User: The target is a bacterial STAS/SEC14 domain-containing protein.

Target sequence: MIEIMPETAGKTLVVKAKGMLTSEDYEKIFIPQLKQLIDQFGKIRVLLYLDENFTGWELDAAWDDALFGLQHRHDFEKVAVVSDQQWVAWATKVGSYFMDGQVATYKISEFQNAITWIKG

Starting minibinder: QNIREIFVREIKRIIEKLIKYRKKHDDEEEDEEDEEEEERLFMELVFLAKVGGPYLNNEELDEIFKLLQ

Advisor: All structures and outcomes here are computed by prediction, not measured in an assay.

User: What does F42K+K50L do to the binder?

Advisor: Phe42 lies against the target's Leu70 and Phe98, while Lys50 touches its Trp57 and forms a salt bridge with its Asp65. The mutant ranks about the same, so the start remains the running best. Lys42 keeps both neighbours, and Leu50 trades the bridge for contact with the target's Ala62, which may compensate.

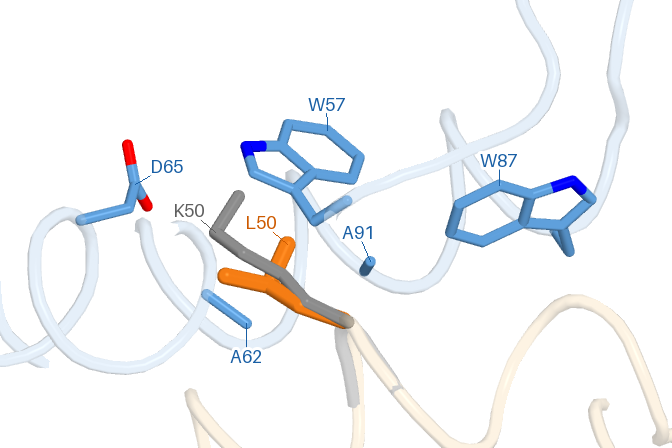
K50L near the target's Trp57, Ala62 and Asp65, with the old side chain gray, the new one orange and target residues blue. These views use one predicted model apiece and draw its polar contacts as dashes; the discussion ignores those that don't recur across predictions.

User: What about R22E+M43Q?

Advisor: Arg22 hydrogen-bonds to the backbone of the target's Tyr97, and Met43 nestles among its Trp63, Ala66, Leu67 and Leu70. This ranks worse, with no reliable placement of the binder. Losing the hydrogen bond or making a greasy contact polar could each be responsible.

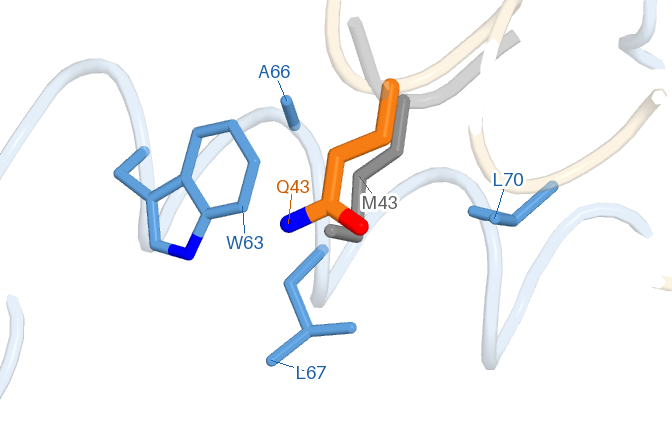
M43Q with the target's Trp63, Ala66, Leu67 and Leu70.

User: And E39K+A49K?

Advisor: Glu39 touches the target's Leu70 and pairs with its Arg73; Ala49 meets its Ala91. The edits are predicted to destabilize the complex, and the pose becomes uncertain. Lys39 may repel Arg73, and Lys49 may not fit where alanine does.

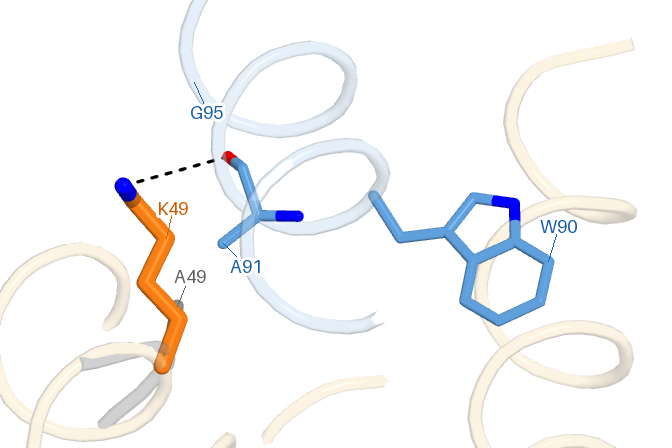
A49K beside the target's Trp90, Ala91 and Gly95.

User: How does M43V+F47S+I64F fare?

Advisor: Met43 occupies the target's patch around Trp63, Phe47 covers its Leu59, Ala62 and Trp63, and Ile64 touches its Trp90. The ranking hardly moves. Val43 retains only Trp63 and Ala66, Ser47 only Ala62, and Phe64 stays on Trp90. Either the lost packing matters little or the new ring offsets it.

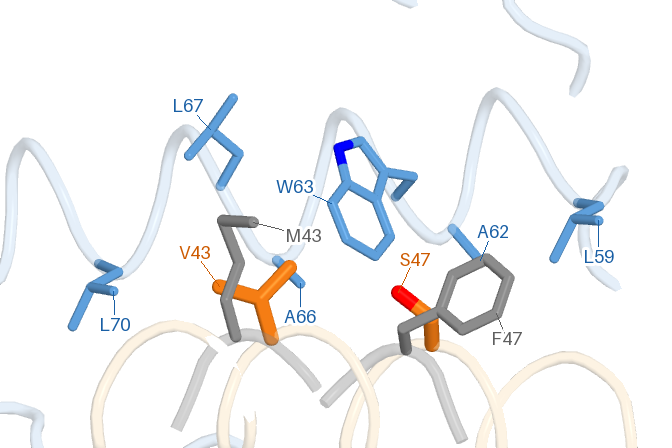
M43V and F47S with the target's Leu59, Ala62, Trp63 and Leu70.

User: What happens with E39Q+K50I?

Advisor: Glu39 and Lys50 form salt bridges to the target's Arg73 and Asp65, respectively. The modelled interaction gets weaker, leaving no trustworthy pose. The earlier Leu50 mutant manages without the Asp65 bridge, so the missing acid or isoleucine's branched shape seems the likelier cause.

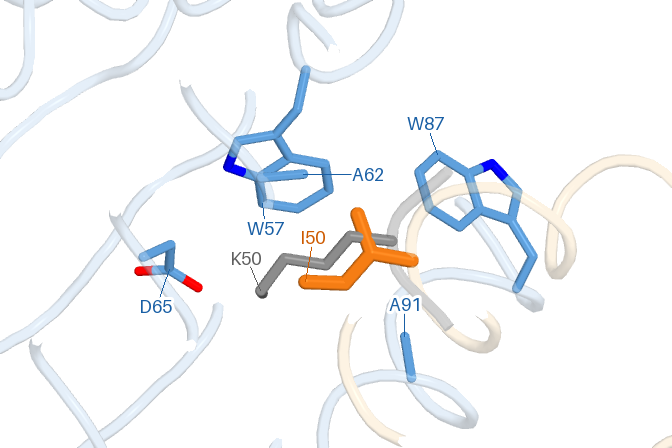
K50I near the target's Trp57, Ala62 and Asp65.

User: And E63Y alone?

Advisor: The binder's Glu63 has no lasting contact with the target. Predicted binding is essentially unchanged. Tyr63 finds no partner either, so its ring probably has nothing to contribute.

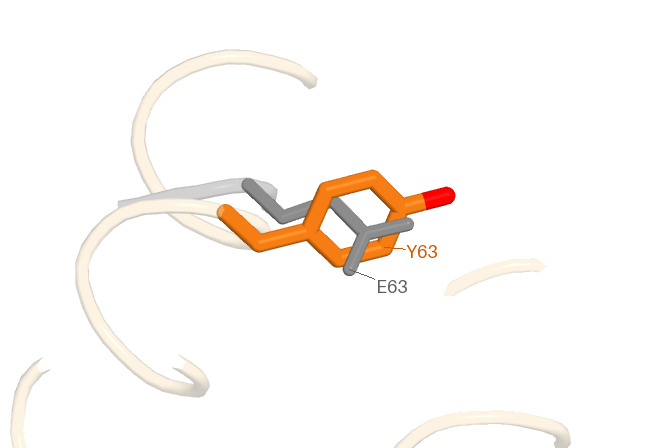
E63Y, with no target residue close enough to draw.

User: What about M43F+P54W+F65Q?

Advisor: Met43 sits by the target's Trp63, Pro54 against its Trp87, and Phe65 against its Trp90 and Lys93. This mutant ranks worse and cannot be placed with confidence. Larger rings may crowd the interface, or glutamine may cover Trp90 poorly.

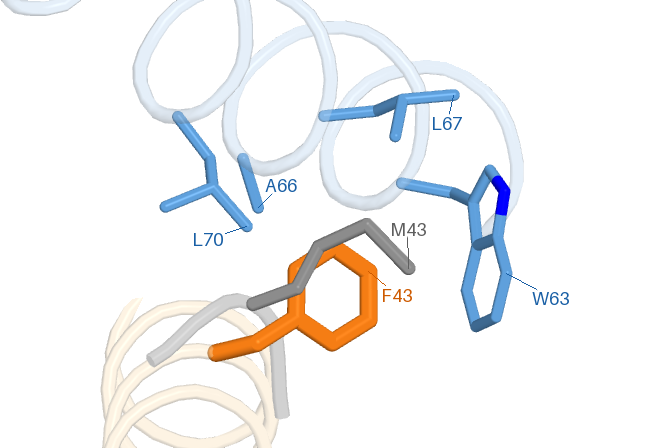
M43F among the target's Trp63, Ala66, Leu67 and Leu70.

User: How about E39R+P54N?

Advisor: Glu39 pairs with the target's Arg73, and Pro54 rests on its Trp87. The change is predicted to weaken binding, with no dependable pose. Charge repulsion and loss of proline's nonpolar ring are both plausible reasons. None of the edits so far is carried forward.

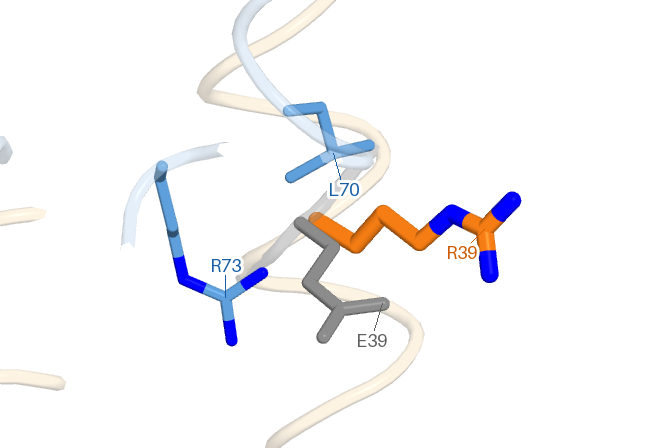
E39R near the target's Leu70 and Arg73, with the mutant laid onto the earlier design's pose.

User: What does F42K+L61K+I64F do?

Advisor: Phe42 contacts the target's Leu70 and Phe98, Leu61 its Trp87 and Trp90, and Ile64 its Trp90. The mutant ranks far better and becomes the running best. Lys42 stays on Phe98, though near the like-charged Arg73. Lys61 lies against Trp90 with a hydrogen bond involving the backbone, and the binder's Phe64 and Leu56 also touch that tryptophan. A closer fit around Trp90 may explain the gain, but no edit is isolated.

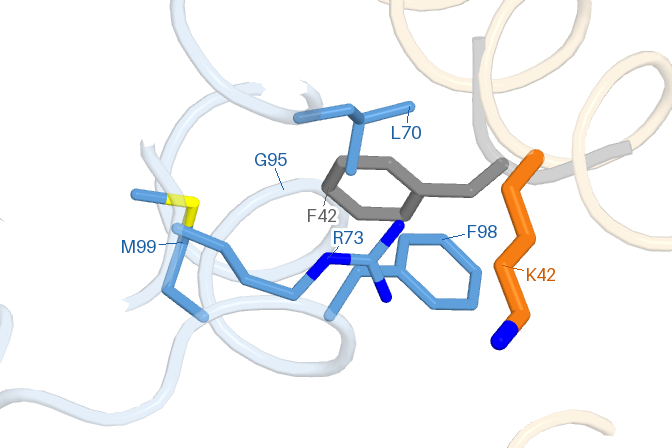
F42K with the target's Leu70, Arg73 and Phe98.

User: From there, what about F47L+L56N?

Advisor: Phe47 covers the target's Leu59, Ala62 and Trp63, and Leu56 reaches from a binder loop to its Trp90. The modelled interaction gets much weaker, and the pose is unresolved. Since an earlier mutant tolerates serine at 47, suspicion falls more on losing Leu56's hydrophobic contact.

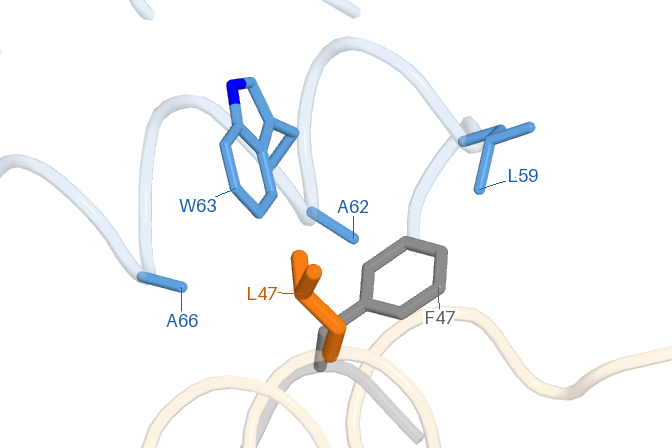
F47L beside the target's Leu59, Ala62 and Trp63.

User: And M43I+K50L?

Advisor: Met43 now touches the target's Trp63, Leu67 and Leu70, while Lys50 meets its Trp57 and bridges to its Asp65. The pair is predicted to stabilize the complex and joins the running best. Ile43 also reaches the target's Ala66, and Leu50 adds its Ala62 while giving up the bridge. Snugger nonpolar packing probably helps, though neither edit can be credited alone.

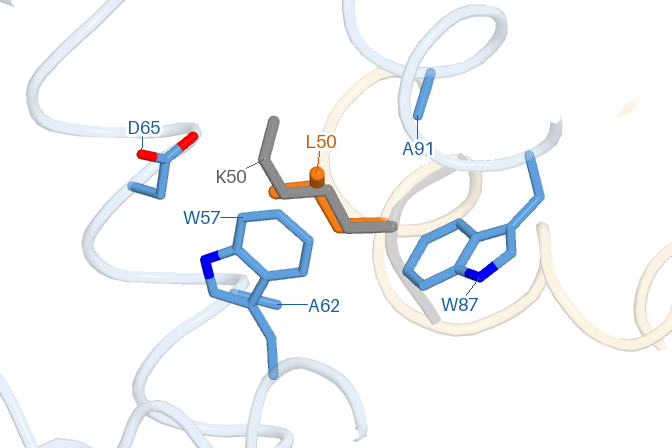
K50L with the target's Trp57, Ala62 and Asp65.

User: What does F47S do by itself?

Advisor: Phe47 spans the target's Leu59, Ala62 and Trp63. The mutant ranks about level and is not kept. Ser47 loses Leu59 but still touches the others, suggesting the ring is dispensable.

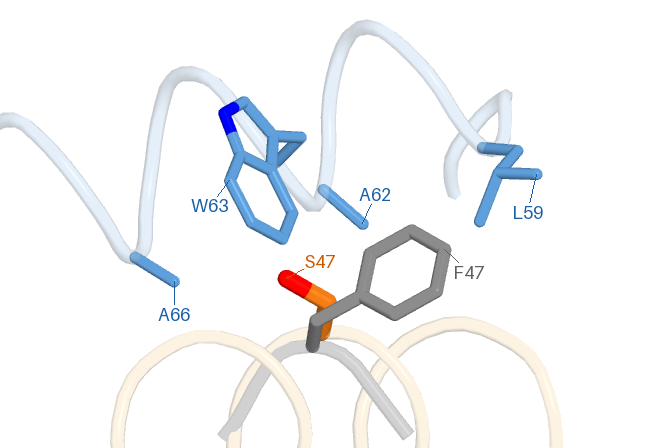
F47S near the target's Leu59, Ala62 and Trp63.

User: And F47K?

Advisor: This replaces the same ring over the target's Leu59, Ala62 and Trp63. The modelled interaction is about as strong, so Phe47 stays. Lys47 preserves those contacts, probably through its hydrocarbon stem.

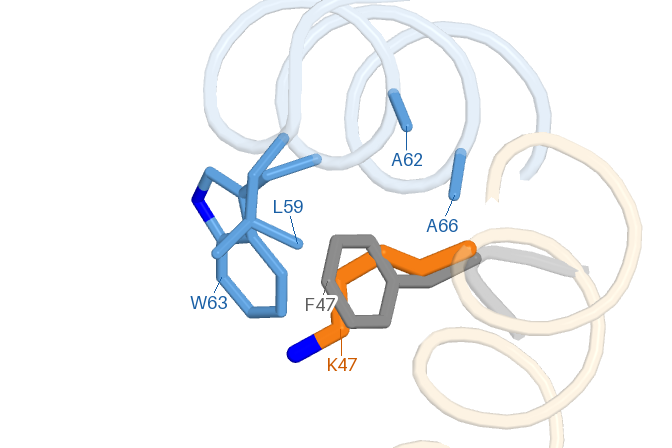
F47K alongside the target's Leu59, Ala62 and Trp63.

User: How does F65L fare?

Advisor: In the running best, Phe65 touches the target's Lys93 and Tyr97. The edit is predicted to strengthen binding and is carried forward. Leu65 leaves Tyr97 and settles against the target's Trp90, Lys93 and Val94, where a compact aliphatic side chain seems to fit better than a flat ring.

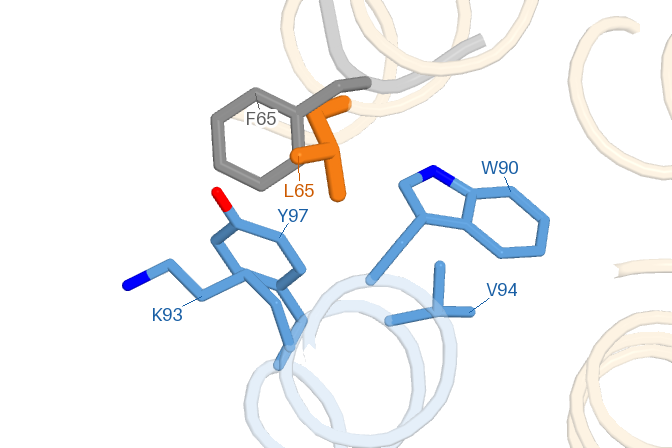
F65L with the target's Trp90, Lys93, Val94 and Tyr97.

User: What about E36R?

Advisor: The binder's Glu36 makes no persistent target contact. This mutant ranks far worse. Arg36 makes none either, and the contacts do not explain the drop.

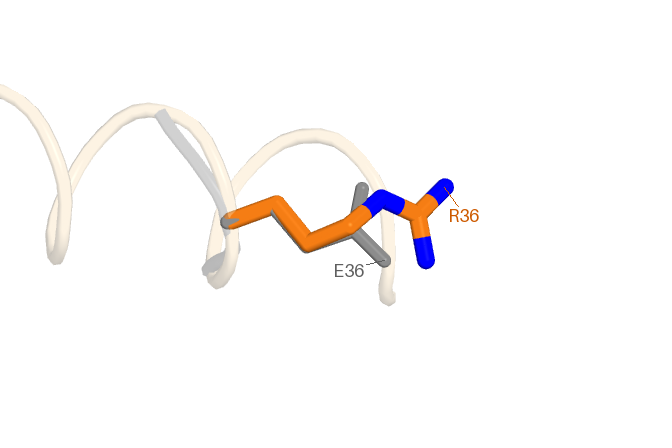
E36R, with no target residue near enough to show.

User: And E44M+N58Q?

Advisor: Glu44 leans on the target's Trp63, and Asn58 just grazes its Gln86. The pair is predicted to destabilize the complex greatly. Neither new side chain holds a target contact, and either edit could be the cause.

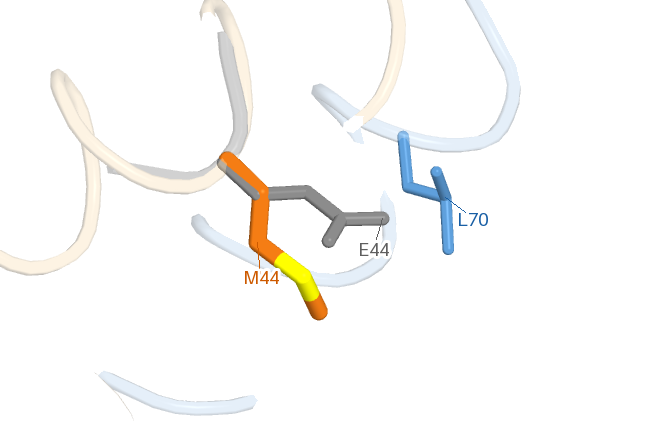
E44M and the target's Leu70, with the old binder laid onto the new pose.

User: What happens with I43W+G53Y?

Advisor: Ile43 fits among the target's Trp63, Ala66, Leu67 and Leu70, and Gly53 brushes its Trp87 and Trp90. The modelled interaction gets far weaker, with no credible pose. Both edits add large rings where there is probably little room.

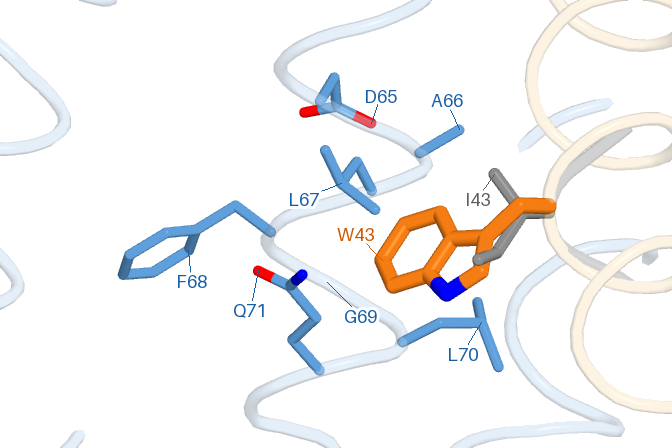
I43W by the target's Ala66, Leu67 and Leu70, with the mutant laid onto the earlier design's pose.

User: What about N58Q alone?

Advisor: Asn58 only skims the target's Gln86. The edit is predicted to weaken binding sharply. Gln58 loses that touch, and the binder's Ile43 and Glu44 lose the target's Ala66 and Trp63, respectively. Asparagine often caps a helix, so it may help position the binder's third one. This edit could account for the E44M+N58Q result too.

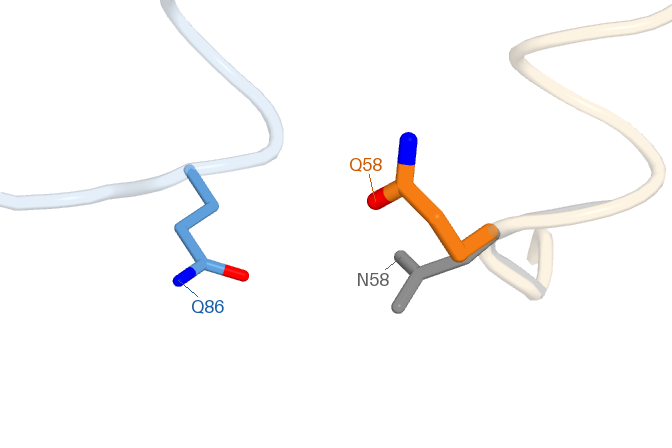
N58Q near the target's Gln86.

User: And L50M+F64L+L65F?

Advisor: Leu50 contacts the target's Trp57, Ala62 and Asp65, Phe64 its Trp90, and Leu65 its Trp90, Lys93 and Val94. The mutant ranks far worse and has no well-defined pose. Undoing the favorable F65L probably contributes, though the other edits may share the blame.

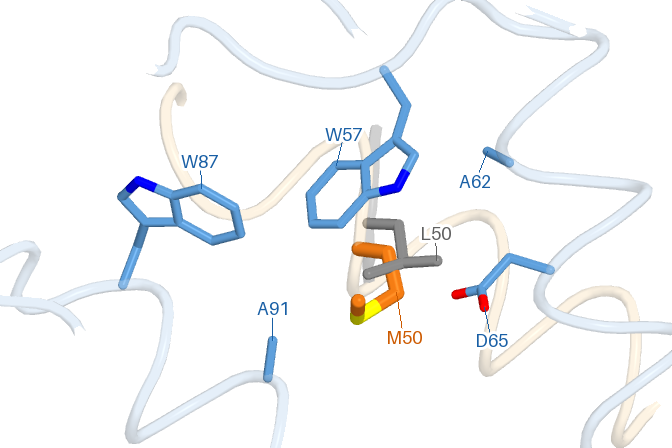
L50M beside the target's Trp57, Ala62 and Asp65.

User: Which design is best overall?

Advisor: The one carrying F42K+M43I+K50L+L61K+I64F+F65L, which ranks far better than the start and has a confidently predicted interface.

Its sequence: QNIREIFVREIKRIIEKLIKYRKKHDDEEEDEEDEEEEERLKIELVFLALVGGPYLNNEEKDEFLKLLQ

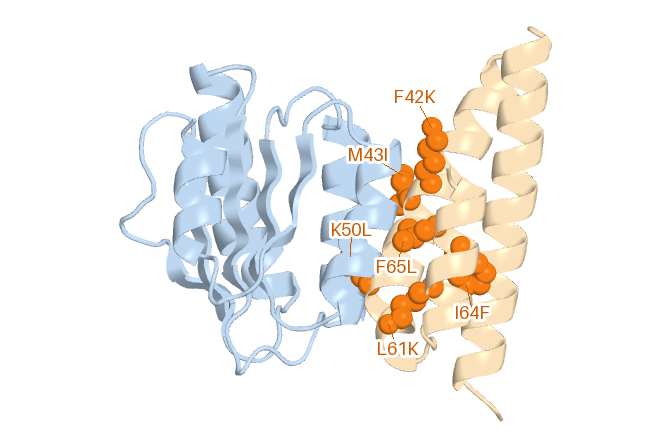
The whole final complex, with the target pale blue, the binder pale orange and side chains that differ from the start as orange spheres.

User: What does this target want from a binder?

Advisor: The predictions favor closely fitted nonpolar side chains along a mostly helical target surface. On the binder's second helix, that means Ile43 against the target's Trp63, Ala66, Leu67 and Leu70, and Leu50 by its Trp57 and Ala62, with no need for a salt bridge to Asp65. The binder's Leu45, Val46 and Lys42 cover the target's Phe98, while position 47 accepts phenylalanine, serine or lysine.

The target's Trp90 is the other focus, surrounded by the binder's small Ala49, aliphatic Leu56 and Leu65, long Lys61 and aromatic Phe64. Among these, only leucine at 65 shows a benefit in isolation. Nearby, the binder's Pro54 meets the target's Trp87, and its Leu68 meets Val94 and Tyr97.

The predictions argue most clearly against glutamine for the binder's Asn58 and arginine for its Glu36, although both sit outside the main contacts. On weaker evidence from combined edits, they also disfavor large rings at 43, 53 or 54, lysine at 49, a polar residue at 56, and replacing Arg22 or Glu39.